A worked example: refitting a small helical binder on a bacterial acetyltransferase

The target is [Ribosomal protein bS18]-alanine N-acetyltransferase from Desulfurobacteriaceae, a bacterial enzyme that acetylates a ribosomal protein. The binder is a helical miniprotein of 81 residues. Every structure and every outcome described here is computed, not measured in a laboratory.

Target sequence: MQSLKLEELSEKHIPDVVKLEKELFNRPYSERTLRKELELPFSFGFVAEKNGEFAGYCLFWIVGDSCEIHRIGVKRVLQGKGIGKLLLKKTLEFCREKGVSEIFLEVSEKNERAISLYRTFGFKDFNRREKYYGNEGALLMKLNIGGKNA

Starting design: MLEELMEKYGVSFLIFVKAVKDMFAKTSDEEEAKKEAEKFFELFEKAMKDIMKDGGEEPDEDDFAEAKEVFINAYYEYKKR

Co-folded model of the target and the binder:
């Protein structure tokens, strides 16, 4: 009965997401920001659960026919088991169902593991963004998903 | 100016402006178009301010005023048609 399940991000997941943010990111999203995301009409997310326990989540925006992925995060002890890949695959599938034609993301130029994952899915370098307060530069990446009816 | 706003807000700015431009292409009602552009900007501003604060940045009202002009300029370009 070991299973890996995806479900829609909702208020019941917020405590686990807040904890994961502090575990993974130098600049974690606050509980306030995360709760507001649940109310935004363009914000979506999924949670991955392993054997009924929180394993990771993703958060992304869909505006018009474009998507921006803000987060894909997996508990450190569960990394390397394909959970992040599953979350990204679900995001892309959802985007196709919504008629999205372009998906963008921003990732630290030093996060080689995440960049490698994104390139495996066909994301390509799009631009760069300098960050001034305690962050290294960010790589902006884009994926075209072939328009609405590829 | 678009490069500078992209540097400050990233892709979030790009996708919102594109959505506003697409909306203006579909409407001829000047008052309605302006109201919708302002609603889109308010959503963008609200969402970005919280993310910026979490990232240790203080939102700058002059920068957001400049961003709002870009949203509204799409309306004026439609009006010239």
């Amino acid at each position: 009965m070991q299973s890996l399940k995806l479900e829609e991000l909702s208020e019941k997941h917020i405590p686990d997401v807040v904890k994961l943010e502090k575990e993974l990111f130098n600049r974690p999203y606050s509980e306030r920001t995360l709760r507001k995301e649940l109310e935004l009409p363009f914000s979506f997310g999924f949670v991955a659960e392993k054997n009924g326990e929180f394993a990771g989540y993703c958060l992304f925006w869909i505006v018009g026919d474009s998507c921006e992925i803000h987060r894909i995060g997996v508990k450190r002890v569960l990394q390397g088991k394909g959970i992040g890949k599953l979350l990204l695959k679900k995001t892309l599938e959802f985007c196709r169902e919504k008629g999205v034609s372009e998906i963008f993301l921003e990732v630290s130029e030093k996060n080689e593991r995440a960049i490698s994952l994104y390139r495996t899915f066909g994301f390509k370098d799009f631009n760069r963004r300098e960050k001034y307060y305690g962050n290294e530069g960010a790589l902006l990446m884009k994926l075209n998903i072939g328009g609405k009816n590829a | 100016m678009l490069e500078e706003l992209m540097e400050k807000y990233g892709v979030s700015f790009l996708i919102f402006v594109k959505a506003v431009k697409d909306m203006f292409a579909k409407t001829s009602d000047e008052e309605e178009a302006k109201k919708e552009a302002e609603k889109f900007f308010e959503l963008f501003e609200k969402a970005m301010k919280d993310i910026m604060k979490d990232g240790g940045e203080e939102p700058d009202e002059d920068d957001f005023a400049e961003a709002k002009e870009v949203f509204i300029n799409a309306y004026y370009e439609y009006k010239k048609r």

The starting design lies across a mixed surface, and two of its helices do most of the work. The second helix runs over target strands, where Val11, Leu14, Ile15, Phe16 and Ala19 of the binder meet a greasy patch that includes the target's Trp61, Val63, Phe104, Phe126 and Leu140. Charge borders this patch: the binder's Ser12 hydrogen-bonds to the target's Glu68, and its Lys18 forms a salt bridge with the target's Asp65. The third helix faces a target helix and nearby loops. There the binder's Asp50 pairs with the target's Arg32 and Lys36, Ile51 rests on Tyr29 and Trp61, and Asp54 bonds to Ser30 and Thr33. At one end, the binder's Glu7 and Lys8 reach the target's Arg129. Each design below is made from the best design so far, which at first is this one.

The first design carries two edits, lysine 8 to aspartate and isoleucine 15 to lysine. Lys8 gives a backbone hydrogen bond to the target's Arg129, while Ile15 nestles among the target's Val63, Ser66 and Phe104. The pair is predicted to weaken binding by a large margin, so the starting design remains the best so far. The model finds no reliable placement for either new residue. A likely reason is that lysine 15 would bring a charge to a largely greasy spot, though the two edits cannot be separated.

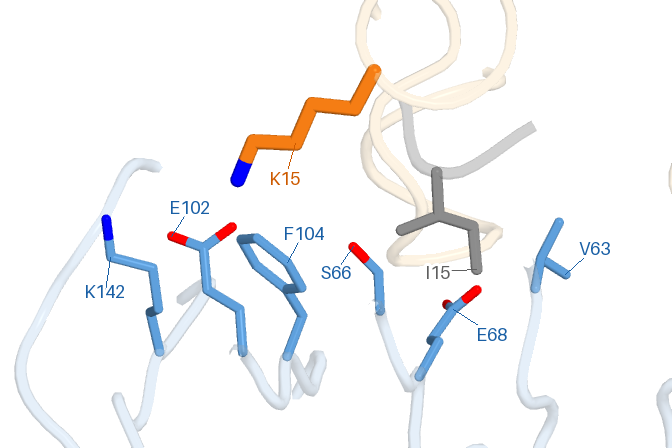
Isoleucine 15 to lysine, laid onto the earlier pose near the target's Val63, Ser66 and Phe104, with the old side chain in gray, the new one in orange and the target's residues in blue. In every panel, a dashed line is a polar contact in that particular model; the text follows the consensus of the predictions, so the two can differ.

The next design changes leucine 14 to isoleucine and aspartate 54 to methionine. Leu14 sits against the target's Phe104 and Phe126. The side chain of Asp54 bonds to the backbone of the target's Ser30 and to Ser30 and Thr33, and it also touches Tyr29. This design is expected to be a much weaker binder, and neither edit is kept. Isoleucine 14 has only a faint contact with Phe126, and methionine 54 keeps Tyr29 alone. Methionine cannot replace the hydrogen bonds of an aspartate, which probably contributes to the loss.

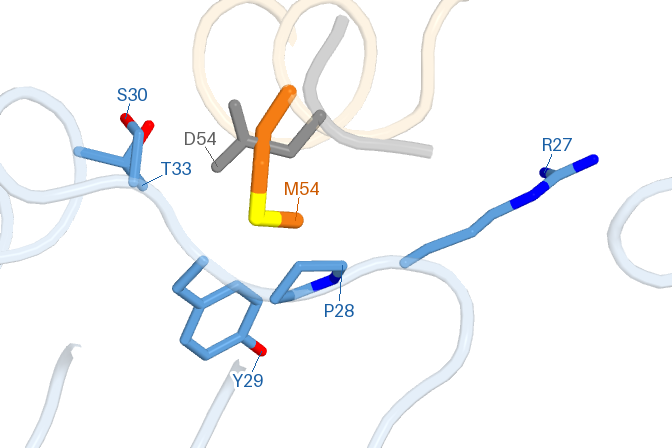
Aspartate 54 to methionine, beside the target's Tyr29, Ser30 and Thr33.

Next come glutamate 7 to tyrosine and glycine 55 to glutamine. Glu7 lies against the target's Arg129, bonds to it through its backbone, and bonds through its side chain to the backbone of Glu130. Gly55 offers one backbone hydrogen bond to the target's Arg27. The change is computed to be neutral, and the best design so far stays as it was. Tyrosine 7 still rests on Arg129 but loses the hydrogen bonds, while glutamine 55 adds a side-chain bond to the backbone of Arg27. The gain and the loss may roughly cancel.

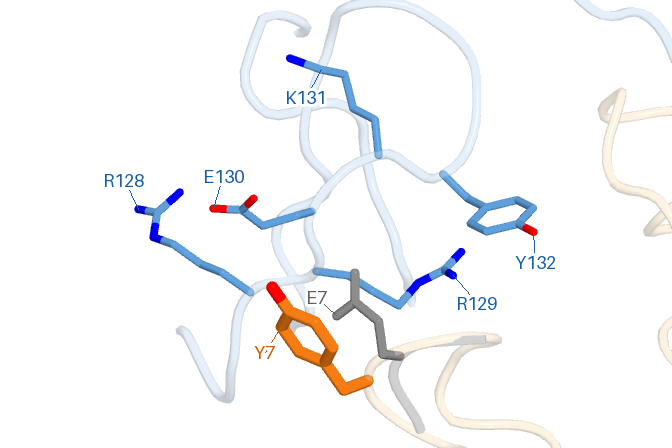
Glutamate 7 to tyrosine, near the target's Arg129 and Glu130.

Four edits follow together: lysine 8 to aspartate, serine 12 to threonine, leucine 14 to phenylalanine and lysine 46 to arginine. Ser12 touches the target's Trp61 and hydrogen-bonds to Glu68 through both backbone and side chain; Lys46 sits near the target's Lys36, a like charge. The modelled interaction gets weaker, and the set is dropped. Threonine 12 keeps every contact of the serine, as might be expected of another small hydroxyl residue, and aspartate 8 keeps its backbone bond. Phenylalanine 14, however, touches Phe104 but no longer Phe126, and that lost contact may be part of the cost.

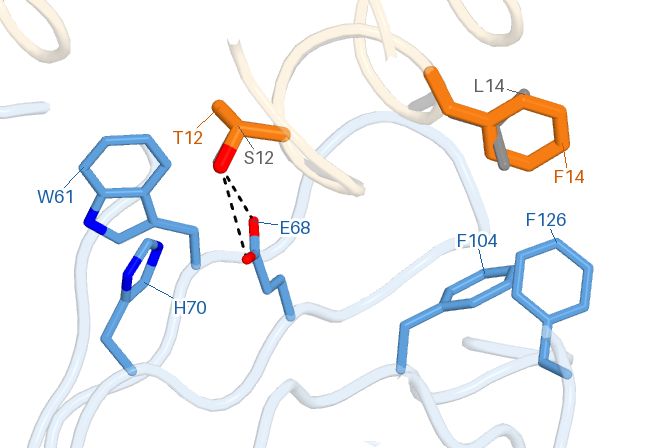
Serine 12 to threonine and leucine 14 to phenylalanine, near the target's Trp61, Glu68, Phe104 and Phe126.

Another four-part design has glutamate 7 to lysine, valine 11 to threonine, phenylalanine 16 to histidine and aspartate 50 to asparagine. Val11 contacts the target's Glu68, Phe104 and Leu140; Phe16 covers Phe42, Trp61 and Val63; Asp50 holds Arg32 and Lys36 by salt bridges. The combination is computed to be unfavorable, and the starting design is still the one to beat. Histidine 16 keeps its three neighbors, and threonine 11 gains a hydrogen bond to Glu68. Charge offers a plausible reason for the loss: lysine 7 now faces the positive Arg129, and the neutral asparagine 50 forms no salt bridge.

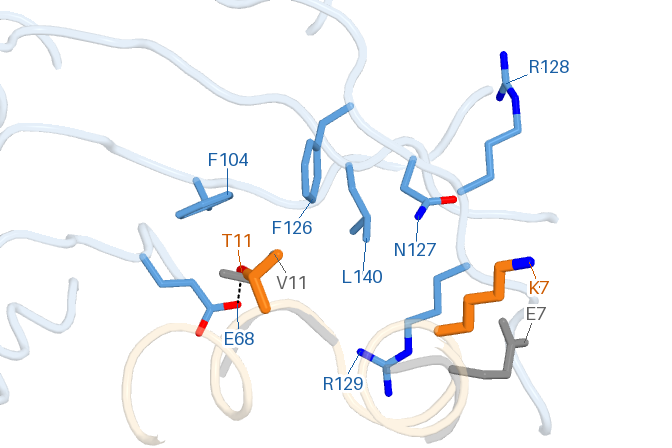
Valine 11 to threonine and glutamate 7 to lysine, near the target's Glu68, Phe104, Arg129 and Leu140.

The following design edits leucine 14 to lysine and alanine 19 to leucine. As before, Leu14 meets two target phenylalanines, while the small Ala19 fits against the target's Val63. Binding is predicted to weaken greatly, and both edits are set aside. Neither new side chain is placed with any confidence. A charged lysine suits Phe104 and Phe126 poorly, and leucine may be too large beside Val63, but the two effects remain tangled.

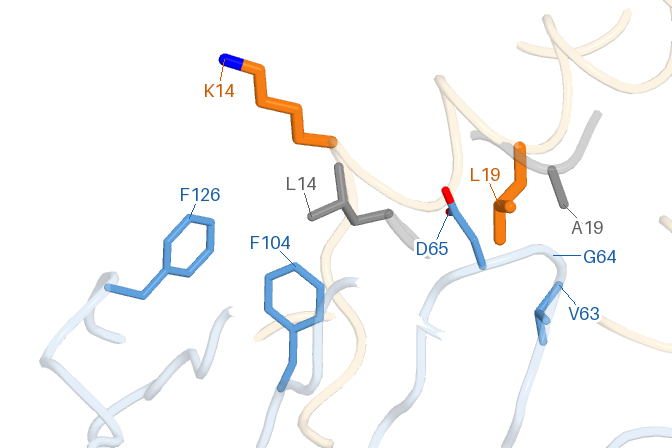
Alanine 19 to leucine and leucine 14 to lysine, laid onto the earlier pose near the target's Val63, Phe104 and Phe126.

Lysine at 14 returns in the next design, now with serine 12 to phenylalanine, leucine 43 to isoleucine and glycine 55 to glutamate. Leu43 rests on the target's Pro41 and Phe42. The result is expected to be a far weaker binder, and nothing is carried forward. Again the model gives no trustworthy position for the edited residues. Phenylalanine 12 cannot make the side-chain hydrogen bond that serine gives Glu68, which fits the result, as does the misplaced charge at 14.

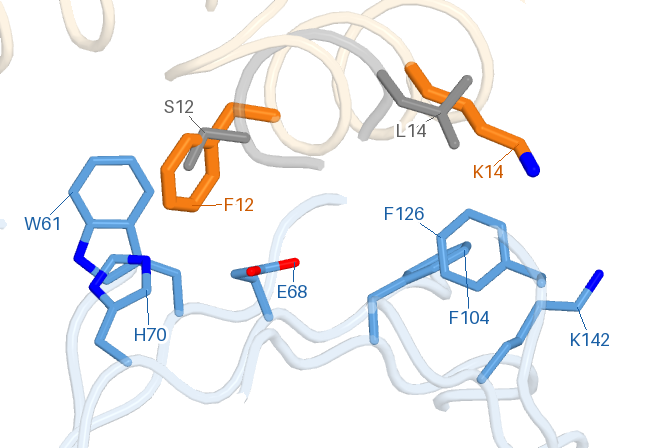
Serine 12 to phenylalanine and leucine 14 to lysine, near the target's Trp61, Glu68, Phe104 and Phe126.

Then come methionine 6 to glutamine, valine 11 to aspartate, phenylalanine 40 to tryptophan and aspartate 54 to proline. Met6 only grazes the target's Phe126, Arg129 and Leu140, and Phe40 only grazes Val63; Val11 and Asp54 are more firmly engaged. The modelled interaction gets much weaker, leaving the best design so far unchanged. No edited residue has a dependable pose. Aspartate 11 would set a negative charge near the target's Glu68 and against greasy neighbors, a probable source of trouble.

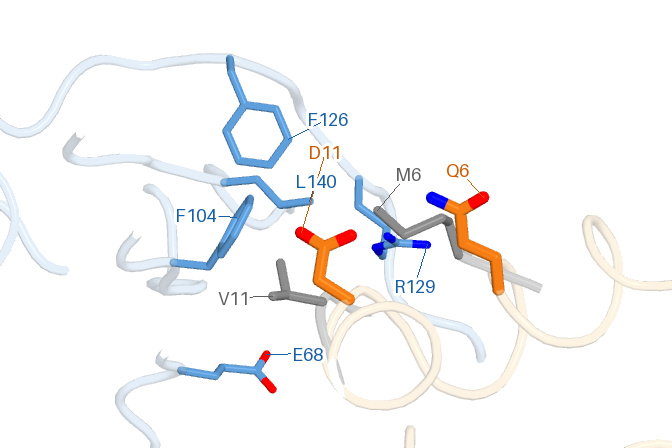
Valine 11 to aspartate and methionine 6 to glutamine, near the target's Glu68, Phe104, Phe126 and Leu140.

Two edits on the second helix are tried next: phenylalanine 16 to tyrosine and alanine 19 to aspartate. The first replaces the ring over the target's Phe42, Trp61 and Val63, the second the small residue beside Val63. Together they are computed to be unfavorable, and they are not kept. Tyrosine 16 has no lasting contact with the target. Aspartate 19 hydrogen-bonds to Ser66 but sits close to the target's Asp65, so repulsion between like charges may offset what it gains.

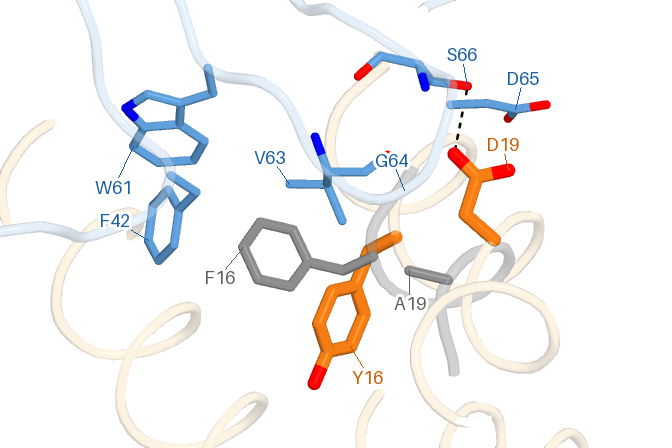
Alanine 19 to aspartate and phenylalanine 16 to tyrosine, near the target's Phe42, Trp61, Val63, Asp65 and Ser66.

The same position 16 changes again, phenylalanine to tryptophan, this time with aspartate 54 to histidine. The old residues are the ring over Phe42, Trp61 and Val63, and the aspartate bonded to Ser30 and Thr33. The design is predicted to weaken binding strongly, so the starting design holds its place. Tryptophan 16 keeps all three neighbors. Histidine 54 keeps side-chain bonds to Ser30 and Thr33 but loses the one to the backbone of Ser30 and the contact with Tyr29. These changes point the right way but do not fully explain so large a drop.

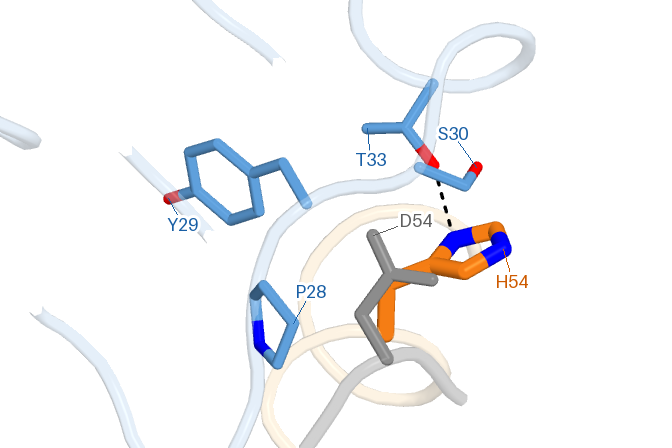
Aspartate 54 to histidine, near the target's Tyr29, Ser30 and Thr33.

The next four edits are lysine 8 to histidine, serine 12 to asparagine, isoleucine 15 to phenylalanine and lysine 18 to arginine. They touch the backbone bond to Arg129, the serine bonds to Glu68, the greasy contact with Val63 and Phe104, and the salt bridge to Asp65. This is expected to be a much weaker binder, and the edits are discarded. The model cannot place any of the four reliably. Arginine keeps the positive charge of lysine, so the larger side chains at 12 and 15 are more likely suspects, though nothing here isolates them.

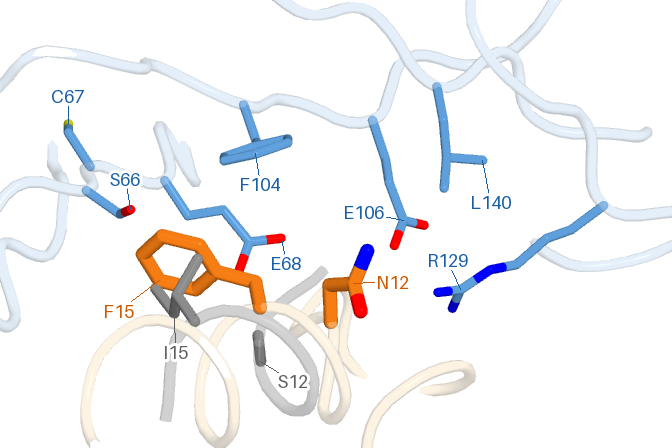
Isoleucine 15 to phenylalanine and serine 12 to asparagine, near the target's Ser66, Glu68 and Phe104.

Glutamate 7 to asparagine, serine 12 to tyrosine, isoleucine 51 to serine and glycine 55 to glutamate make up the following design. Ile51 is the greasy residue lying on the target's Tyr29 and Trp61. The set is computed to be highly unfavorable, and the best design so far is again unaltered. Glutamate 55 does gain a salt bridge with the target's Arg71 and a contact with Tyr29. Against that, tyrosine 12 loses both bonds to Glu68, and serine 51 makes only slight contact, probably because it is too small and polar to cover the two aromatic residues.

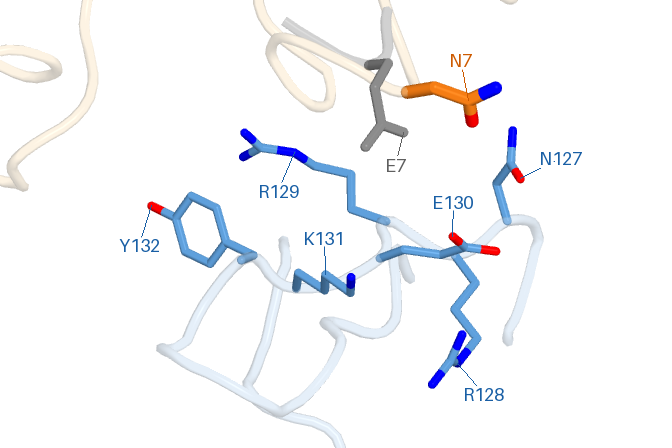
Glutamate 7 to asparagine, near the target's Arg129 and Glu130.

Next, phenylalanine 16 to methionine is paired with glycine 55 to phenylalanine. The old Phe16 covers Phe42, Trp61 and Val63, and the old Gly55 has only its backbone bond to Arg27. This design is predicted to strengthen binding, and both edits are carried forward in a new best design. Methionine 16 makes no steady contact in this model, and contacts by Glu7 and Ser12 are lost elsewhere. Phenylalanine 55, though, now lies on the target's Arg27 and Tyr29. An aromatic side chain where there was none is a reasonable explanation, but the share owed to methionine is unknown.

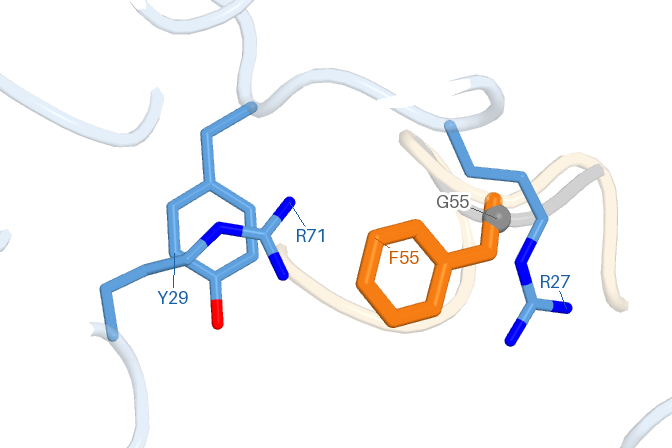
Glycine 55 to phenylalanine, near the target's Arg27 and Tyr29.

From this new base, the next design takes lysine 8 to alanine, glycine 10 to isoleucine, leucine 14 to methionine and aspartate 50 to threonine. Gly10 has slight contact with the target's Glu106 and Arg129, Leu14 now touches Phe104, and Asp50 forms a salt bridge with Lys36. The modelled interaction gets far weaker, and the methionine 16 and phenylalanine 55 design stays the best so far. Alanine 8 and methionine 14 keep their predecessors' contacts. Threonine 50 touches Thr33 but, being uncharged, cannot pair with Lys36, and Val11 loses its contact with Leu140. Either could contribute.

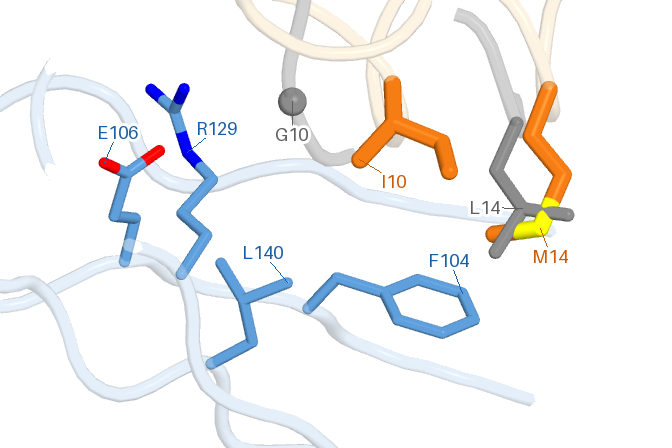
Leucine 14 to methionine and glycine 10 to isoleucine, near the target's Phe104, Glu106, Arg129 and Leu140.

Glutamate 7 to tryptophan and serine 12 to histidine come next. In the current best design, Glu7 has its backbone bond to Arg129, and Ser12 its two bonds to Glu68. The pair is expected to give a much weaker binder, and it is rejected. Yet the new side chains touch more of the target: tryptophan 7 covers Arg128 and Arg129, and histidine 12 keeps the Glu68 bonds while adding His70 and Trp61. The listed contacts do not explain this result.

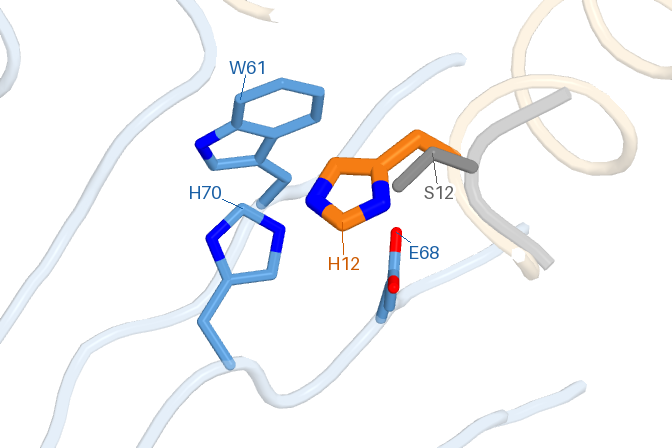
Serine 12 to histidine, near the target's Trp61, Glu68 and His70.

Another pair is methionine 6 to aspartate and phenylalanine 44 to tryptophan. Here Met6 rests on the target's Phe126 and Leu140, and Phe44 touches Phe42, Trp61 and Val63. Binding is predicted to weaken sharply, so neither edit is retained. Tryptophan 44 keeps Phe42 and Trp61 but not Val63. Aspartate 6 leaves its greasy neighbors and only brushes Arg129, which is consistent with a charged residue being a poor substitute for methionine there.

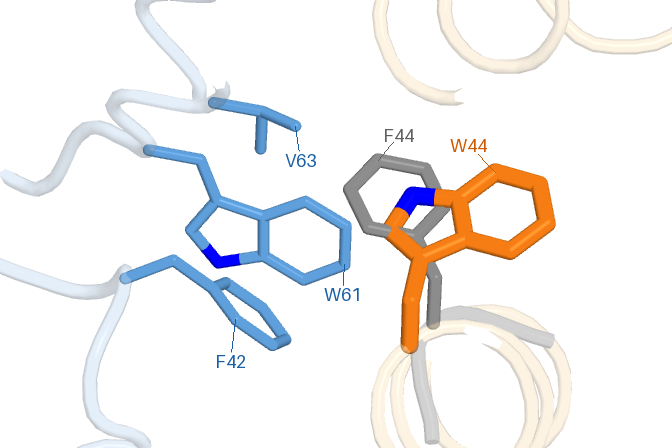
Phenylalanine 44 to tryptophan, near the target's Phe42, Trp61 and Val63.

The next design changes four residues of the third helix: phenylalanine 40 to leucine, leucine 43 to aspartate, aspartate 50 to leucine and lysine 53 to glutamate. Phe40 touches Val63, Leu43 lies on Leu40, Pro41 and Phe42, Asp50 pairs with Lys36, and Lys53 has no steady partner. The set is computed to be favorable, and all four edits join the best design so far. Leucine 50 spreads over Arg32, Thr33 and Lys36, glutamate 53 forms a salt bridge with Arg32, and methionine 16 now reaches Phe42, Trp61 and Val63. The new opposite-charge pair at 53 is a likely help, but no single edit can be given the credit.

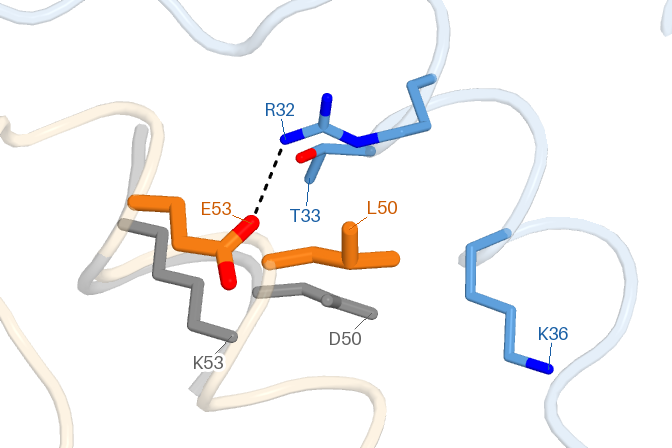
Aspartate 50 to leucine and lysine 53 to glutamate, near the target's Arg32, Thr33 and Lys36.

This is the best design overall, and it is predicted to bind far more strongly than the starting design. It differs from it by six edits: methionine 16, leucine 40, aspartate 43, leucine 50, glutamate 53 and phenylalanine 55.

Final design: MLEELMEKYGVSFLIMVKAVKDMFAKTSDEEEAKKEAEKLFEDFEKAMKLIMEDFGEEPDEDDFAEAKEVFINAYYEYKKR

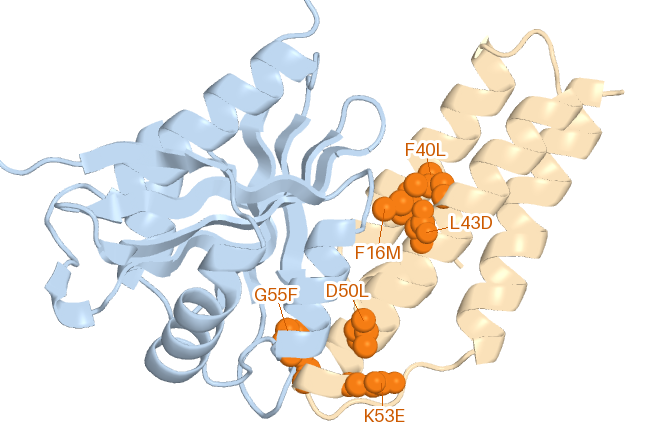
The whole final complex, with the target in pale blue, the binder in pale orange and the side chains that differ from the start as orange spheres.

What does this target want from a binder? The predictions favor a greasy second helix over the strand patch. Leucine at 14 and isoleucine at 15 face Phe104, and every design that replaces either one is predicted to be weaker, though always with other edits present. Valine at 11 and a small alanine at 19 follow the same pattern. At 16, methionine appears in the favored designs, while histidine, tyrosine and tryptophan appear only in weaker ones.

Polar residues matter where they have a definite partner. Serine at 12 bonds to Glu68, and none of its five replacements comes out ahead, even those that keep the bonds. Aspartate at 54 serves Ser30 and Thr33, and methionine, proline and histidine there all accompany large predicted losses. Lysine at 18 suits the acidic Asp65.

Toward the target's Arg27, Arg32 and Lys36, the predictions favor phenylalanine at 55, leucine at 50 and glutamate at 53. Position 50 shows that losing a salt bridge is not always costly: asparagine and threonine come with weaker designs, but leucine, which covers the same residues, comes with a stronger one. At 7, tyrosine is roughly neutral in its pair, while lysine, asparagine and tryptophan accompany losses, so glutamate remains a sound choice beside Arg129.

The things to avoid are charges set against the phenylalanine patch, negative charges crowding Glu68 or Asp65, and the assumption that a larger side chain with more contacts must bind better. Because the edits came in groups, these are leanings of a model, best tested one residue at a time.